Mutating a minibinder against a winged helix-turn-helix protein

The target is a winged helix-turn-helix domain-containing protein from the Terrabacteria group, possibly a single domain of it.

Target sequence: MLTVGDLTLDPATRAVARGGEPIALRPKEHALLELFMRRPGEVLERAEILDKVWDLHFDGMSNVVDSHVKSLRSKIGKDKIETVWRVGYRLLP

Starting binder sequence: MDKRALRKALNDLENLIKEFQKSKSKKAAKKIKKIVKDITNKYGNEEFEELYDKIEEESEKFDDEDDEYLDFIDYLFKFYKALRKLLKS

Backbone model:
């Protein structure tokens, strides 16, 4: 069970909730959130996110990261994930 | 296996995926579906056929503007990786 602020994620059941309310995520959104919740407050570079979530080492495809972060923000709260300019993203504790 | 033709197909798909991520246009999506179908017909196996079916299915869902393309894109990356794997074999 991972907990960051009011977000909870159970890796065994894949259940995700905010403040106790269940959230339905797409498979890659779930993988993305889990990555953030295992390293809360840490700045994750777009290339590392692409590698860890998509298993891609291809610089030209990292736009998919941005699109999924946008979608994830709309589901968990727009203030939960901070854009770190010229670096990547981090989940705020 | 014609490695030169396979490499060209991979490069063409890559460029179309990049174009689609910028434009989100139905025209770009149509070009992608055509090349994916052609690759599947030429190099087809069960994995390529399954991914092609998923790509077609998802392409019919994205008339919604906000996040409608995410599953389509994710299946395209699976197809792209499968094609790269074939090139390496």
């Amino acid at each position: 069970m991972l907990t960051v602020g009011d977000l909870t994620l159970d890796p065994a059941t894949r259940a995700v909730a905010r403040g106790g309310e269940p959230i339905a995520l797409r498979p890659k959104e779930h993988a993305l959130l889990e990555l953030f919740m295992r390293r809360p407050g840490e700045v994750l570079e777009r290339a590392e996110i692409l590698d860890k979530v998509w298993d891609l080492h291809f610089d030209g495809m990292s736009n998919v990261v941005d699109s999924h972060v946008k979608s994830l923000r709309s589901k968990i709260g727009k203030d939960k994930i901070e854009t770190v300019w010229r670096v990547g993203y981090r989940l705020l504790p | 296996m014609d490695k030169r033709a396979l490499r060209k197909a991979l490069n063409d798909l890559e460029n179309l995926i990049k174009e689609f991520q910028k434009s989100k246009s139905k025209k770009a999506a149509k070009k992608i579906k055509k090349i994916v179908k052609d690759i599947t017909n030429k190099y087809g196996n069960e994995e390529f056929e399954e991914l092609y079916d998923k790509i077609e299915e998802e392409s019919e869902k994205f008339d919604d503007e906000d996040d409608e393309y995410l599953d389509f894109i994710d299946y395209l990356f699976k197809f792209y990786k499968a094609l790269r794997k074939l090139l390496k074999s």

Every structure and outcome here is a computed prediction, untested by experiment.

Trial 1. Each trial is compared with the reference, the best design so far, which begins as the starting binder. Leu70→Asn changes a residue in the binder's fourth helix that rests against the target's Arg26, Ser67 and His68. For this mutation, predicted binding to the target is steady. Asn70 leaves Arg26 but stays against Ser67 and His68, hydrogen bonding to both the side chain and backbone of Ser67. The polar bonds may roughly repay the lost hydrophobic contact. The reference is unchanged.

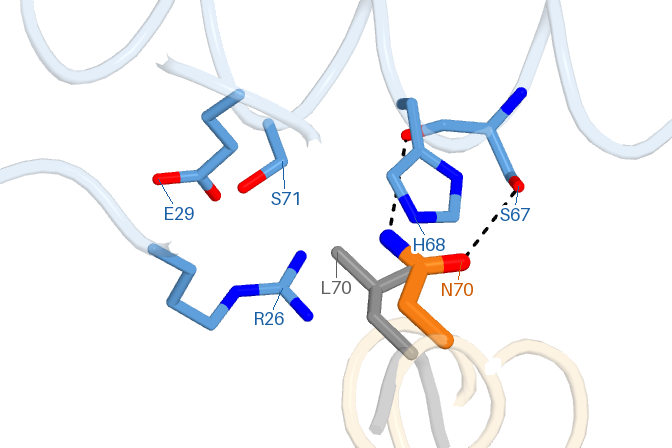
Binder Leu70→Asn near Arg26, Ser67 and His68, with the old side chain gray, the new one orange and target residues blue. Throughout, dashed lines are the polar contacts of just the one model drawn; the text follows the consensus of the predictions, so the two can differ.

Trial 2. Leu70→Thr puts a short, hydroxyl-bearing side chain where leucine meets the target's Arg26, Ser67 and His68. In the model, it renders the binder less sticky toward the target. No reliable bound arrangement emerges, so there are no new contacts to read. Threonine branches right beside the backbone, which may suit this helical site poorly. Leucine stays.

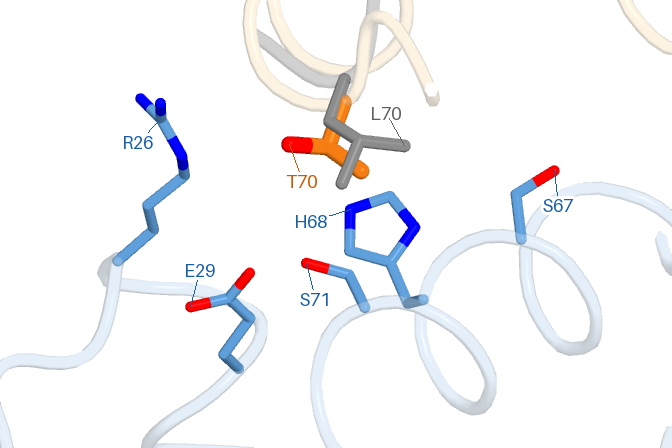
Binder Leu70→Thr, with the target's Arg26, Ser67 and His68.

Trial 3. Asp67→Glu lengthens an acidic residue in a binder loop, where it forms a salt bridge with the target's Arg26. At a quick pass, the prediction seems binding-neutral. Glu67 keeps the bridge, adds a backbone hydrogen bond to Arg26 and reaches the target's Ser71. Either acid can apparently serve the arginine, and the mutation is not kept.

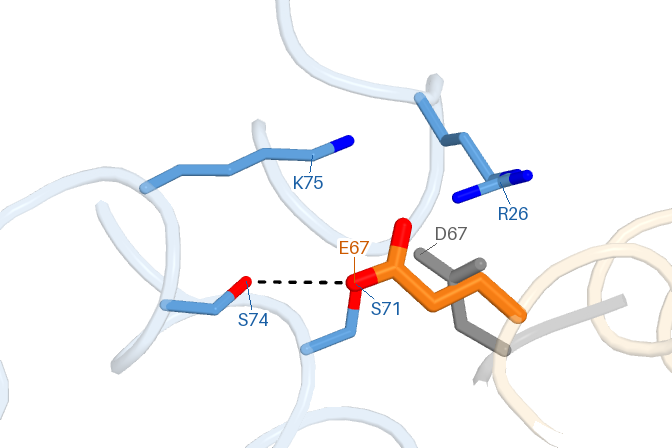
Binder Asp67→Glu, with the target's Arg26 and Ser71.

Trial 4. Gln21→Glu and Lys81→His come together. Gln21, in the binder's first helix, lies against the target's Asn63 and hydrogen bonds to the Val64 backbone. Lys81, in the fourth helix, bonds to the target's Trp54 backbone and touches Leu56. The pair is predicted to be binding-neutral. Glu21 hydrogen bonds to Ser62 and the backbones of Asn63 and Val64, while His81 keeps lysine's contacts and adds Asp55. Both may simply be doing much the same job as before, though opposing effects could also cancel. Neither is carried forward.

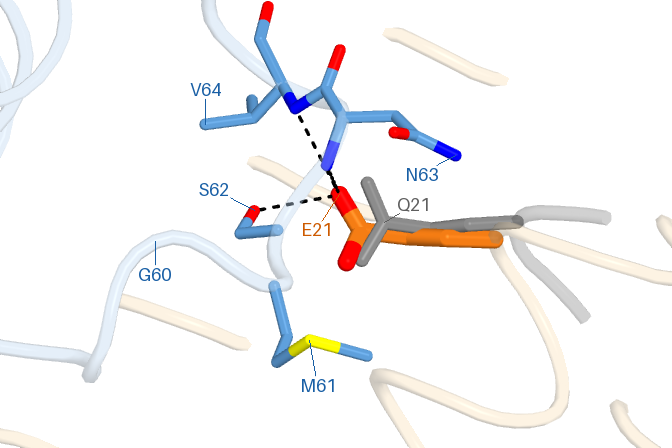
Binder Gln21→Glu, with the target's Ser62, Asn63 and Val64.

Trial 5. Leu70→Phe brings an aromatic ring to leucine's place against the target's Arg26, Ser67 and His68. The computed effect on binding is neutral. Phe70 holds all of these contacts and extends to Ser71, but the binder loses the hydrogen bonds from its Gln21 to the Val64 backbone and from its Asp74 to His68. The ring seems to fit at some cost elsewhere, and the reference stands.

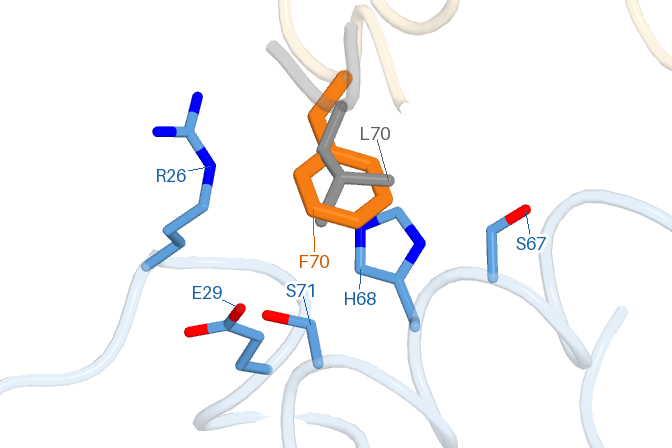
Binder Leu70→Phe, with the target's Arg26, Ser67, His68 and Ser71.

Trial 6. Ile17→Leu is paired with Asp74→Trp. Ile17, in the binder's first helix, contacts the target's Met61. Asp74, in the fourth, sits against the target's Lys28 and hydrogen bonds to Trp54 and His68. With both mutations in place, predicted binding falls, and the model cannot place the binder with confidence. Tryptophan is bulky and cannot accept hydrogen bonds as aspartate does, making it the likelier cause, but this trial cannot separate the two. Both are dropped.

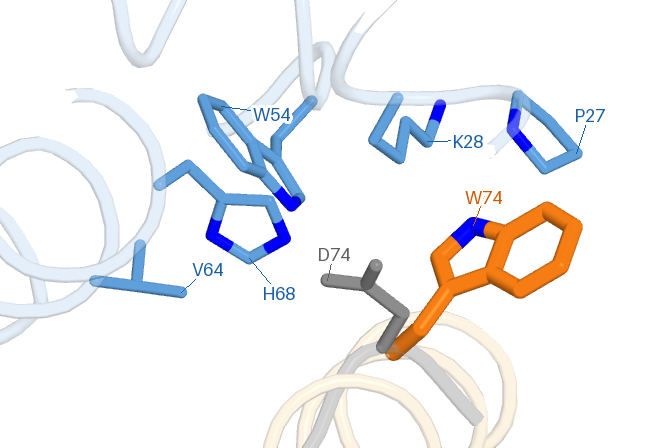
Binder Asp74→Trp, with the target's Lys28, Trp54 and His68.

Trial 7. Asp71→Tyr replaces a residue in the binder's fourth helix that forms a salt bridge with the target's Arg26. For this mutation, predicted binding is lower, and the modelled complex is too uncertain to inspect. An uncharged ring cannot form that bridge, which suggests that the negative charge matters here. Aspartate remains.

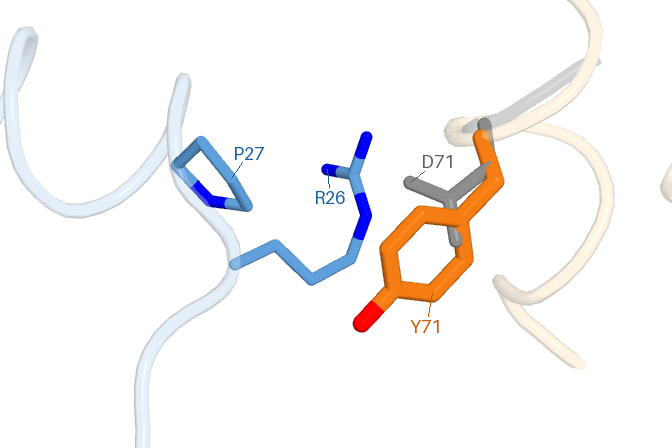
Binder Asp71→Tyr, with the target's Arg26 and Pro27.

Trial 8. Leu70→Val shortens the hydrophobic side chain facing the target's Arg26, Ser67 and His68. The model makes the resulting binder less sticky toward the target and finds no dependable way to dock it. Valine shares threonine's short, early-branching shape, so that shape may be the trouble whether or not it is polar. The reference keeps leucine.

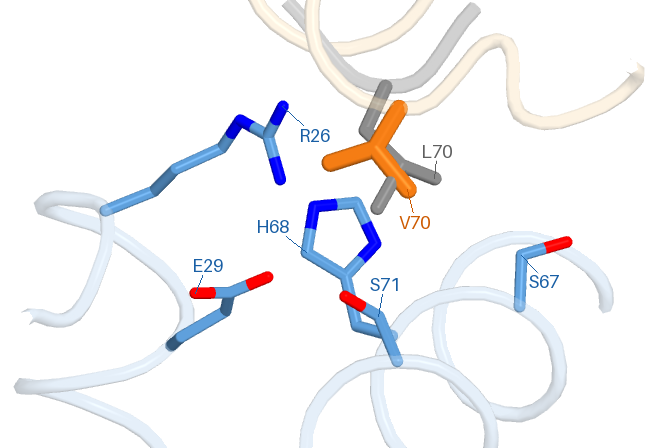
Binder Leu70→Val, with the target's Arg26, Ser67 and His68.

Trial 9. Leu70→Met offers the same target residues, Arg26, Ser67 and His68, a flexible, unbranched side chain. On a quick reading of the prediction, it seems to hurt binding. Again there is no trustworthy complex, and the mutation is discarded. Hydrophobicity alone appears insufficient. Leucine, asparagine and phenylalanine all branch at the second side-chain carbon, and that shared shape may be what the site prefers.

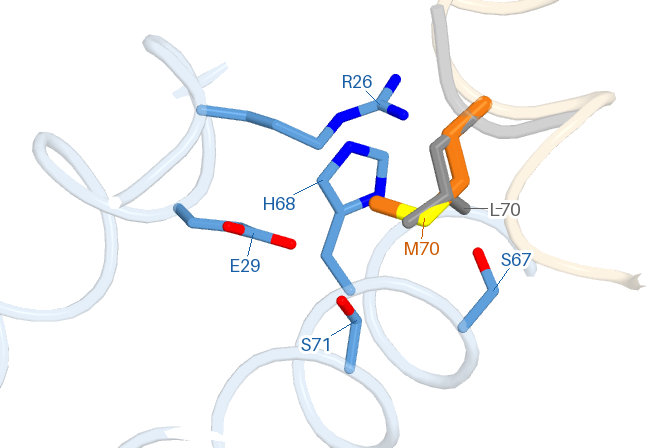
Binder Leu70→Met, with the target's Arg26, Ser67 and His68.

Trial 10. Phe77→Ile alters a residue in the binder's fourth helix that lies against the target's hydrophobic Leu56, Met61 and Val64. The mutation is a predicted gain for binding. Ile77 keeps Leu56 and Val64 and exchanges Met61 for Trp54. Nearby, the binder's Tyr80 meets the target's Phe58, and its Lys81 forms a salt bridge with Asp55. A smaller hydrophobic side chain may let the helix settle more snugly. This design becomes the reference.

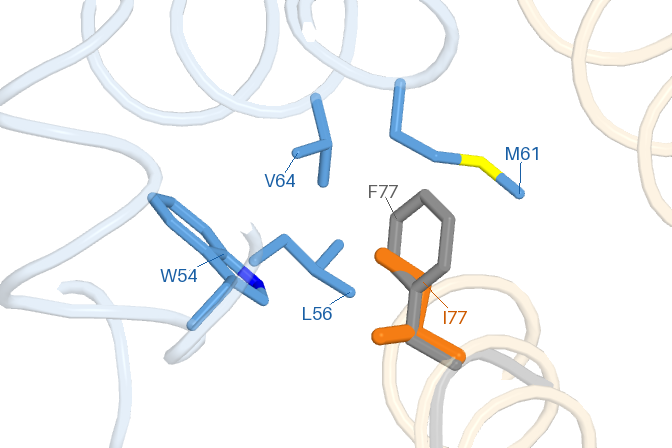
Binder Phe77→Ile, with the target's Trp54, Leu56, Met61 and Val64.

Trial 11. Ile17→Leu, now alone, moves the branch point of the side chain touching the target's Met61. Its modelled effect on binding is favorable. Leu17 still touches Met61, and the differences lie around it. The binder's Lys18 gains contact with the target's Phe58 and a hydrogen bond to the Asp59 backbone, and its Gln21 bonds to the Gly60 backbone, although some packing on Met61 and Val64 is lost. Leucine may seat the first helix better along this target loop. The result also points toward Asp74→Trp as the problem in trial 6. Leu17 joins Ile77 in the reference.

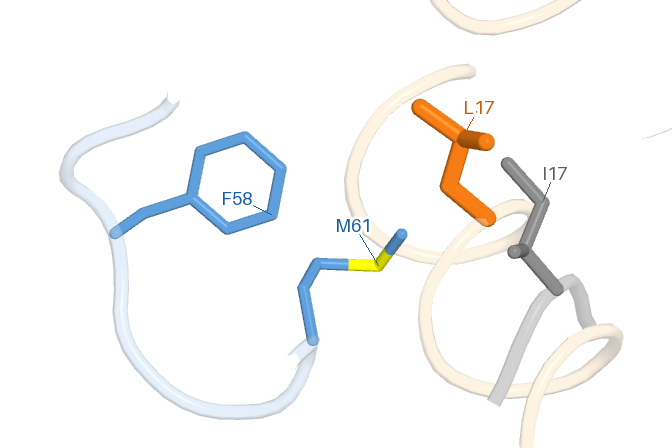
Binder Ile17→Leu, with the target's Phe58 and Met61.

Trial 12. Glu14→Met and Lys18→Arg both sit in the binder's first helix. Glu14 touches the target's Phe58, while Lys18 lies along Phe58 and Gly60 and bonds to the Asp59 backbone. With the pair in place, computed binding falls. Met14 and Arg18 preserve those contacts, and Arg18 also leans on Asp59. In the fourth helix, however, the binder's Ile73 leaves the target's Val64, and its Arg84 loses a salt bridge and a backbone hydrogen bond with Asp55. The binder may have shifted, but the local contacts do not explain why. Neither mutation is kept.

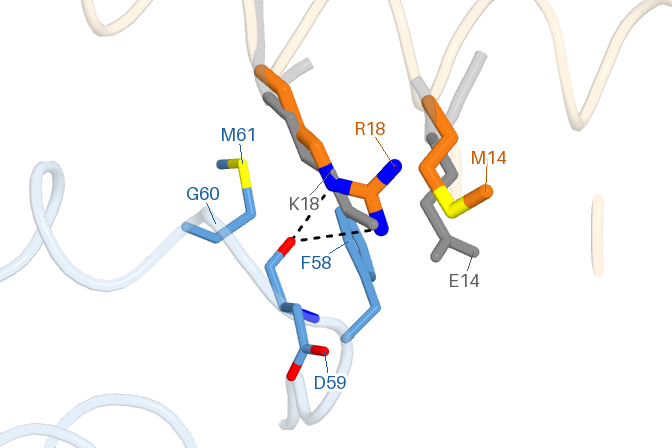
Binder Glu14→Met and Lys18→Arg, with the target's Phe58, Asp59 and Gly60.

Trial 13. Lys22→Gln accompanies Asp74→Ser. Lys22, in the binder's first helix, only grazes the target's Asn63, whereas Asp74 contacts Lys28 and hydrogen bonds to Trp54 and His68. For this pair, predicted binding is much lower. Gln22 remains marginal, and Ser74 scarcely reaches aspartate's former partners. The binder's Lys18 and Gln21 also lose their bonds to the Asp59 and Gly60 backbones. Serine, short and uncharged, is the likelier cause, though it is not tested alone. The reference stands.

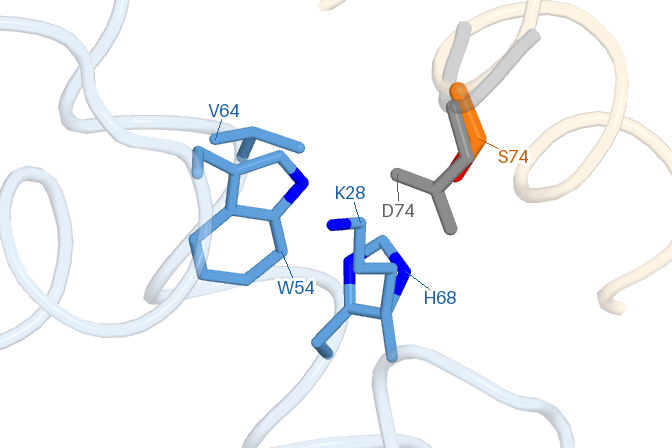
Binder Asp74→Ser, with the target's Lys28, Trp54 and His68.

Trial 14. Lys18→Arg is combined with Leu70→Asn. Lys18 contacts the target's Phe58, Gly60 and Asp59 backbone, and Leu70 its Arg26, Ser67 and His68. Together they render the binder stickier toward the target in the model. Arg18 keeps lysine's contacts, and Asn70 hydrogen bonds to the side chain and backbone of Ser67. The binder's Asp71, Asp74 and Ile77 gain packing on Arg26, His68 and Val64, respectively, while its Asp67 loses a backbone bond to Arg26. The fourth helix may fit more closely. Neither mutation earns sole credit, since Asn70 was neutral in the starting binder and Arg18 is never tested alone. Both enter the reference.

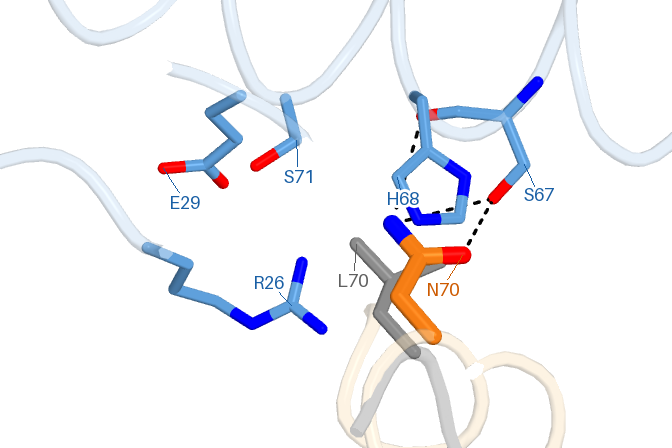
Binder Leu70→Asn, with the target's Arg26, Ser67 and His68.

Trial 15. Asn70→Glu puts a longer, charged side chain where asparagine bonds to the target's Ser67 and rests on His68. Even at a glance, the prediction is that it hurts binding badly. Glu70 touches only His68, and the binder also loses the packing of its Asp74 on His68 and its Ile77 on Val64, along with Arg84's bond to the Asp55 backbone. Glutamate cannot donate a hydrogen bond as an amide can and, like methionine, lacks a branch at the second side-chain carbon. Both features may contribute. Asparagine stays.

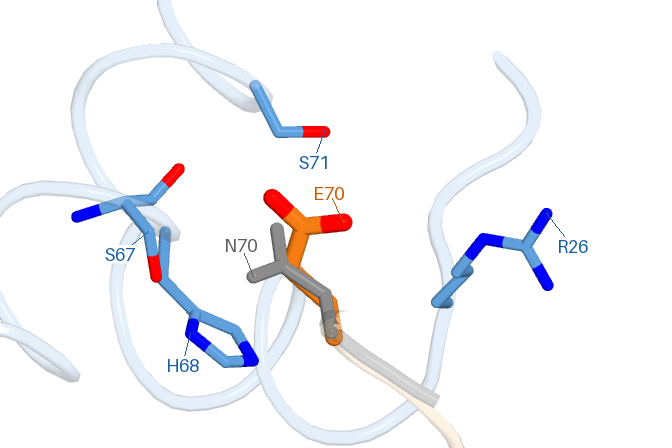
Binder Asn70→Glu, with the target's Ser67 and His68.

Trial 16. Ala5→Glu and Gln21→Ser change the binder's first helix. Ala5 has no lasting contact with the target, while Gln21 touches Met61 and Asn63 and bonds to the backbones of Gly60 and Asn63. The combination is binding-neutral in the prediction. Glu5 makes no lasting contact either, and Ser21 retains only Met61. Glutamine's hydrogen bonds thus appear dispensable, unless Glu5 compensates indirectly. The reference is unchanged.

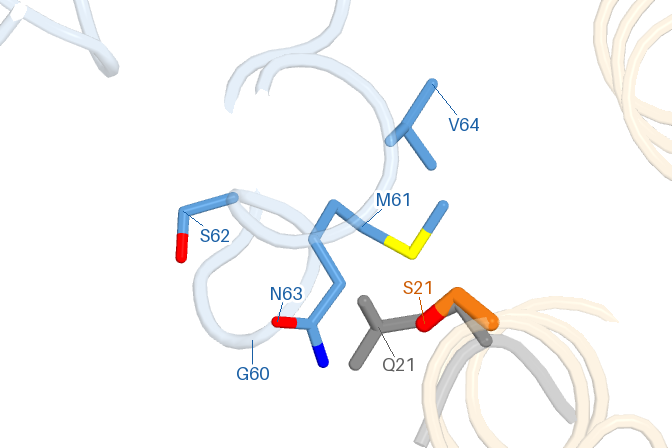
Binder Gln21→Ser, with the target's Gly60, Met61 and Asn63.

Trial 17. Asn41→Lys adds a positive charge in the binder's second helix, at a position with no persistent target contact. The predicted effect on binding is neutral. Lys41 also stays clear of the target, which probably explains the result, and it is not kept.

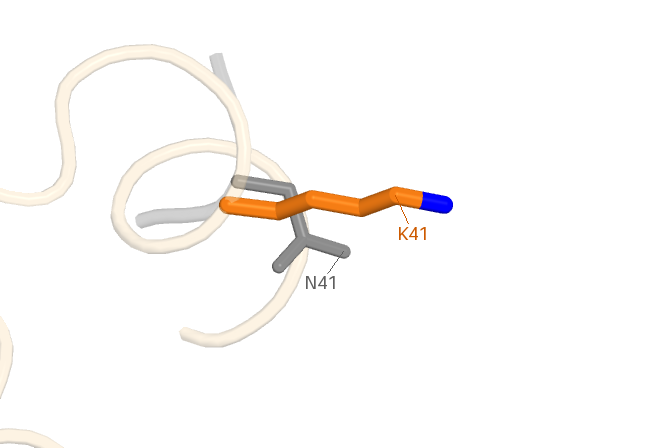
Binder Asn41→Lys, with no target residue close enough to be drawn.

The best design is the one from trial 14, carrying Ile17→Leu, Lys18→Arg, Leu70→Asn and Phe77→Ile. It is predicted to bind far better than the starting binder, and its interface is modelled with confidence.

Final binder sequence: MDKRALRKALNDLENLLREFQKSKSKKAAKKIKKIVKDITNKYGNEEFEELYDKIEEESEKFDDEDDEYNDFIDYLIKFYKALRKLLKS

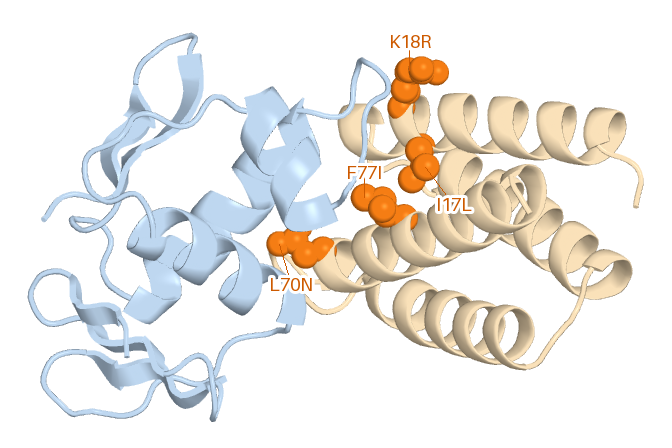
The final complex, with the target pale blue, the binder pale orange and the side chains that differ from the start as orange spheres.

The predictions favor a binder whose fourth helix combines hydrophobic packing with well-placed polar groups. Binder position 77 does better with isoleucine than phenylalanine against the target's Trp54, Leu56 and Val64, flanked by the binder's Ile73 on Val64 and Tyr80 on Leu56 and Phe58. Aspartate is favored at 74, bonding to the target's Trp54 and His68, and at 71, pairing with Arg26. At 70, the best design uses asparagine to bond to Ser67, while leucine and phenylalanine are tolerated in the starting binder. The binder's Lys81 and Arg84 complete this face at the target's Trp54 backbone and Asp55.

On the first helix, the predictions favor leucine at 17 against the target's Phe58 and Met61. A long, basic side chain at 18 lies along Phe58 and Gly60 and bonds to the Asp59 backbone, with Glu14 also touching Phe58. Position 21 appears to accept several polar residues, and positions 5 and 41 seem to matter little.

The predictions argue against threonine, valine, methionine or glutamate at binder position 70 and tyrosine at 71. Tryptophan or serine at 74 and methionine at 14 also look best avoided, though each is seen only alongside another mutation. Extra contacts alone do not reliably raise predicted binding: what this target appears to reward is a side chain that fits while leaving its neighbors well placed.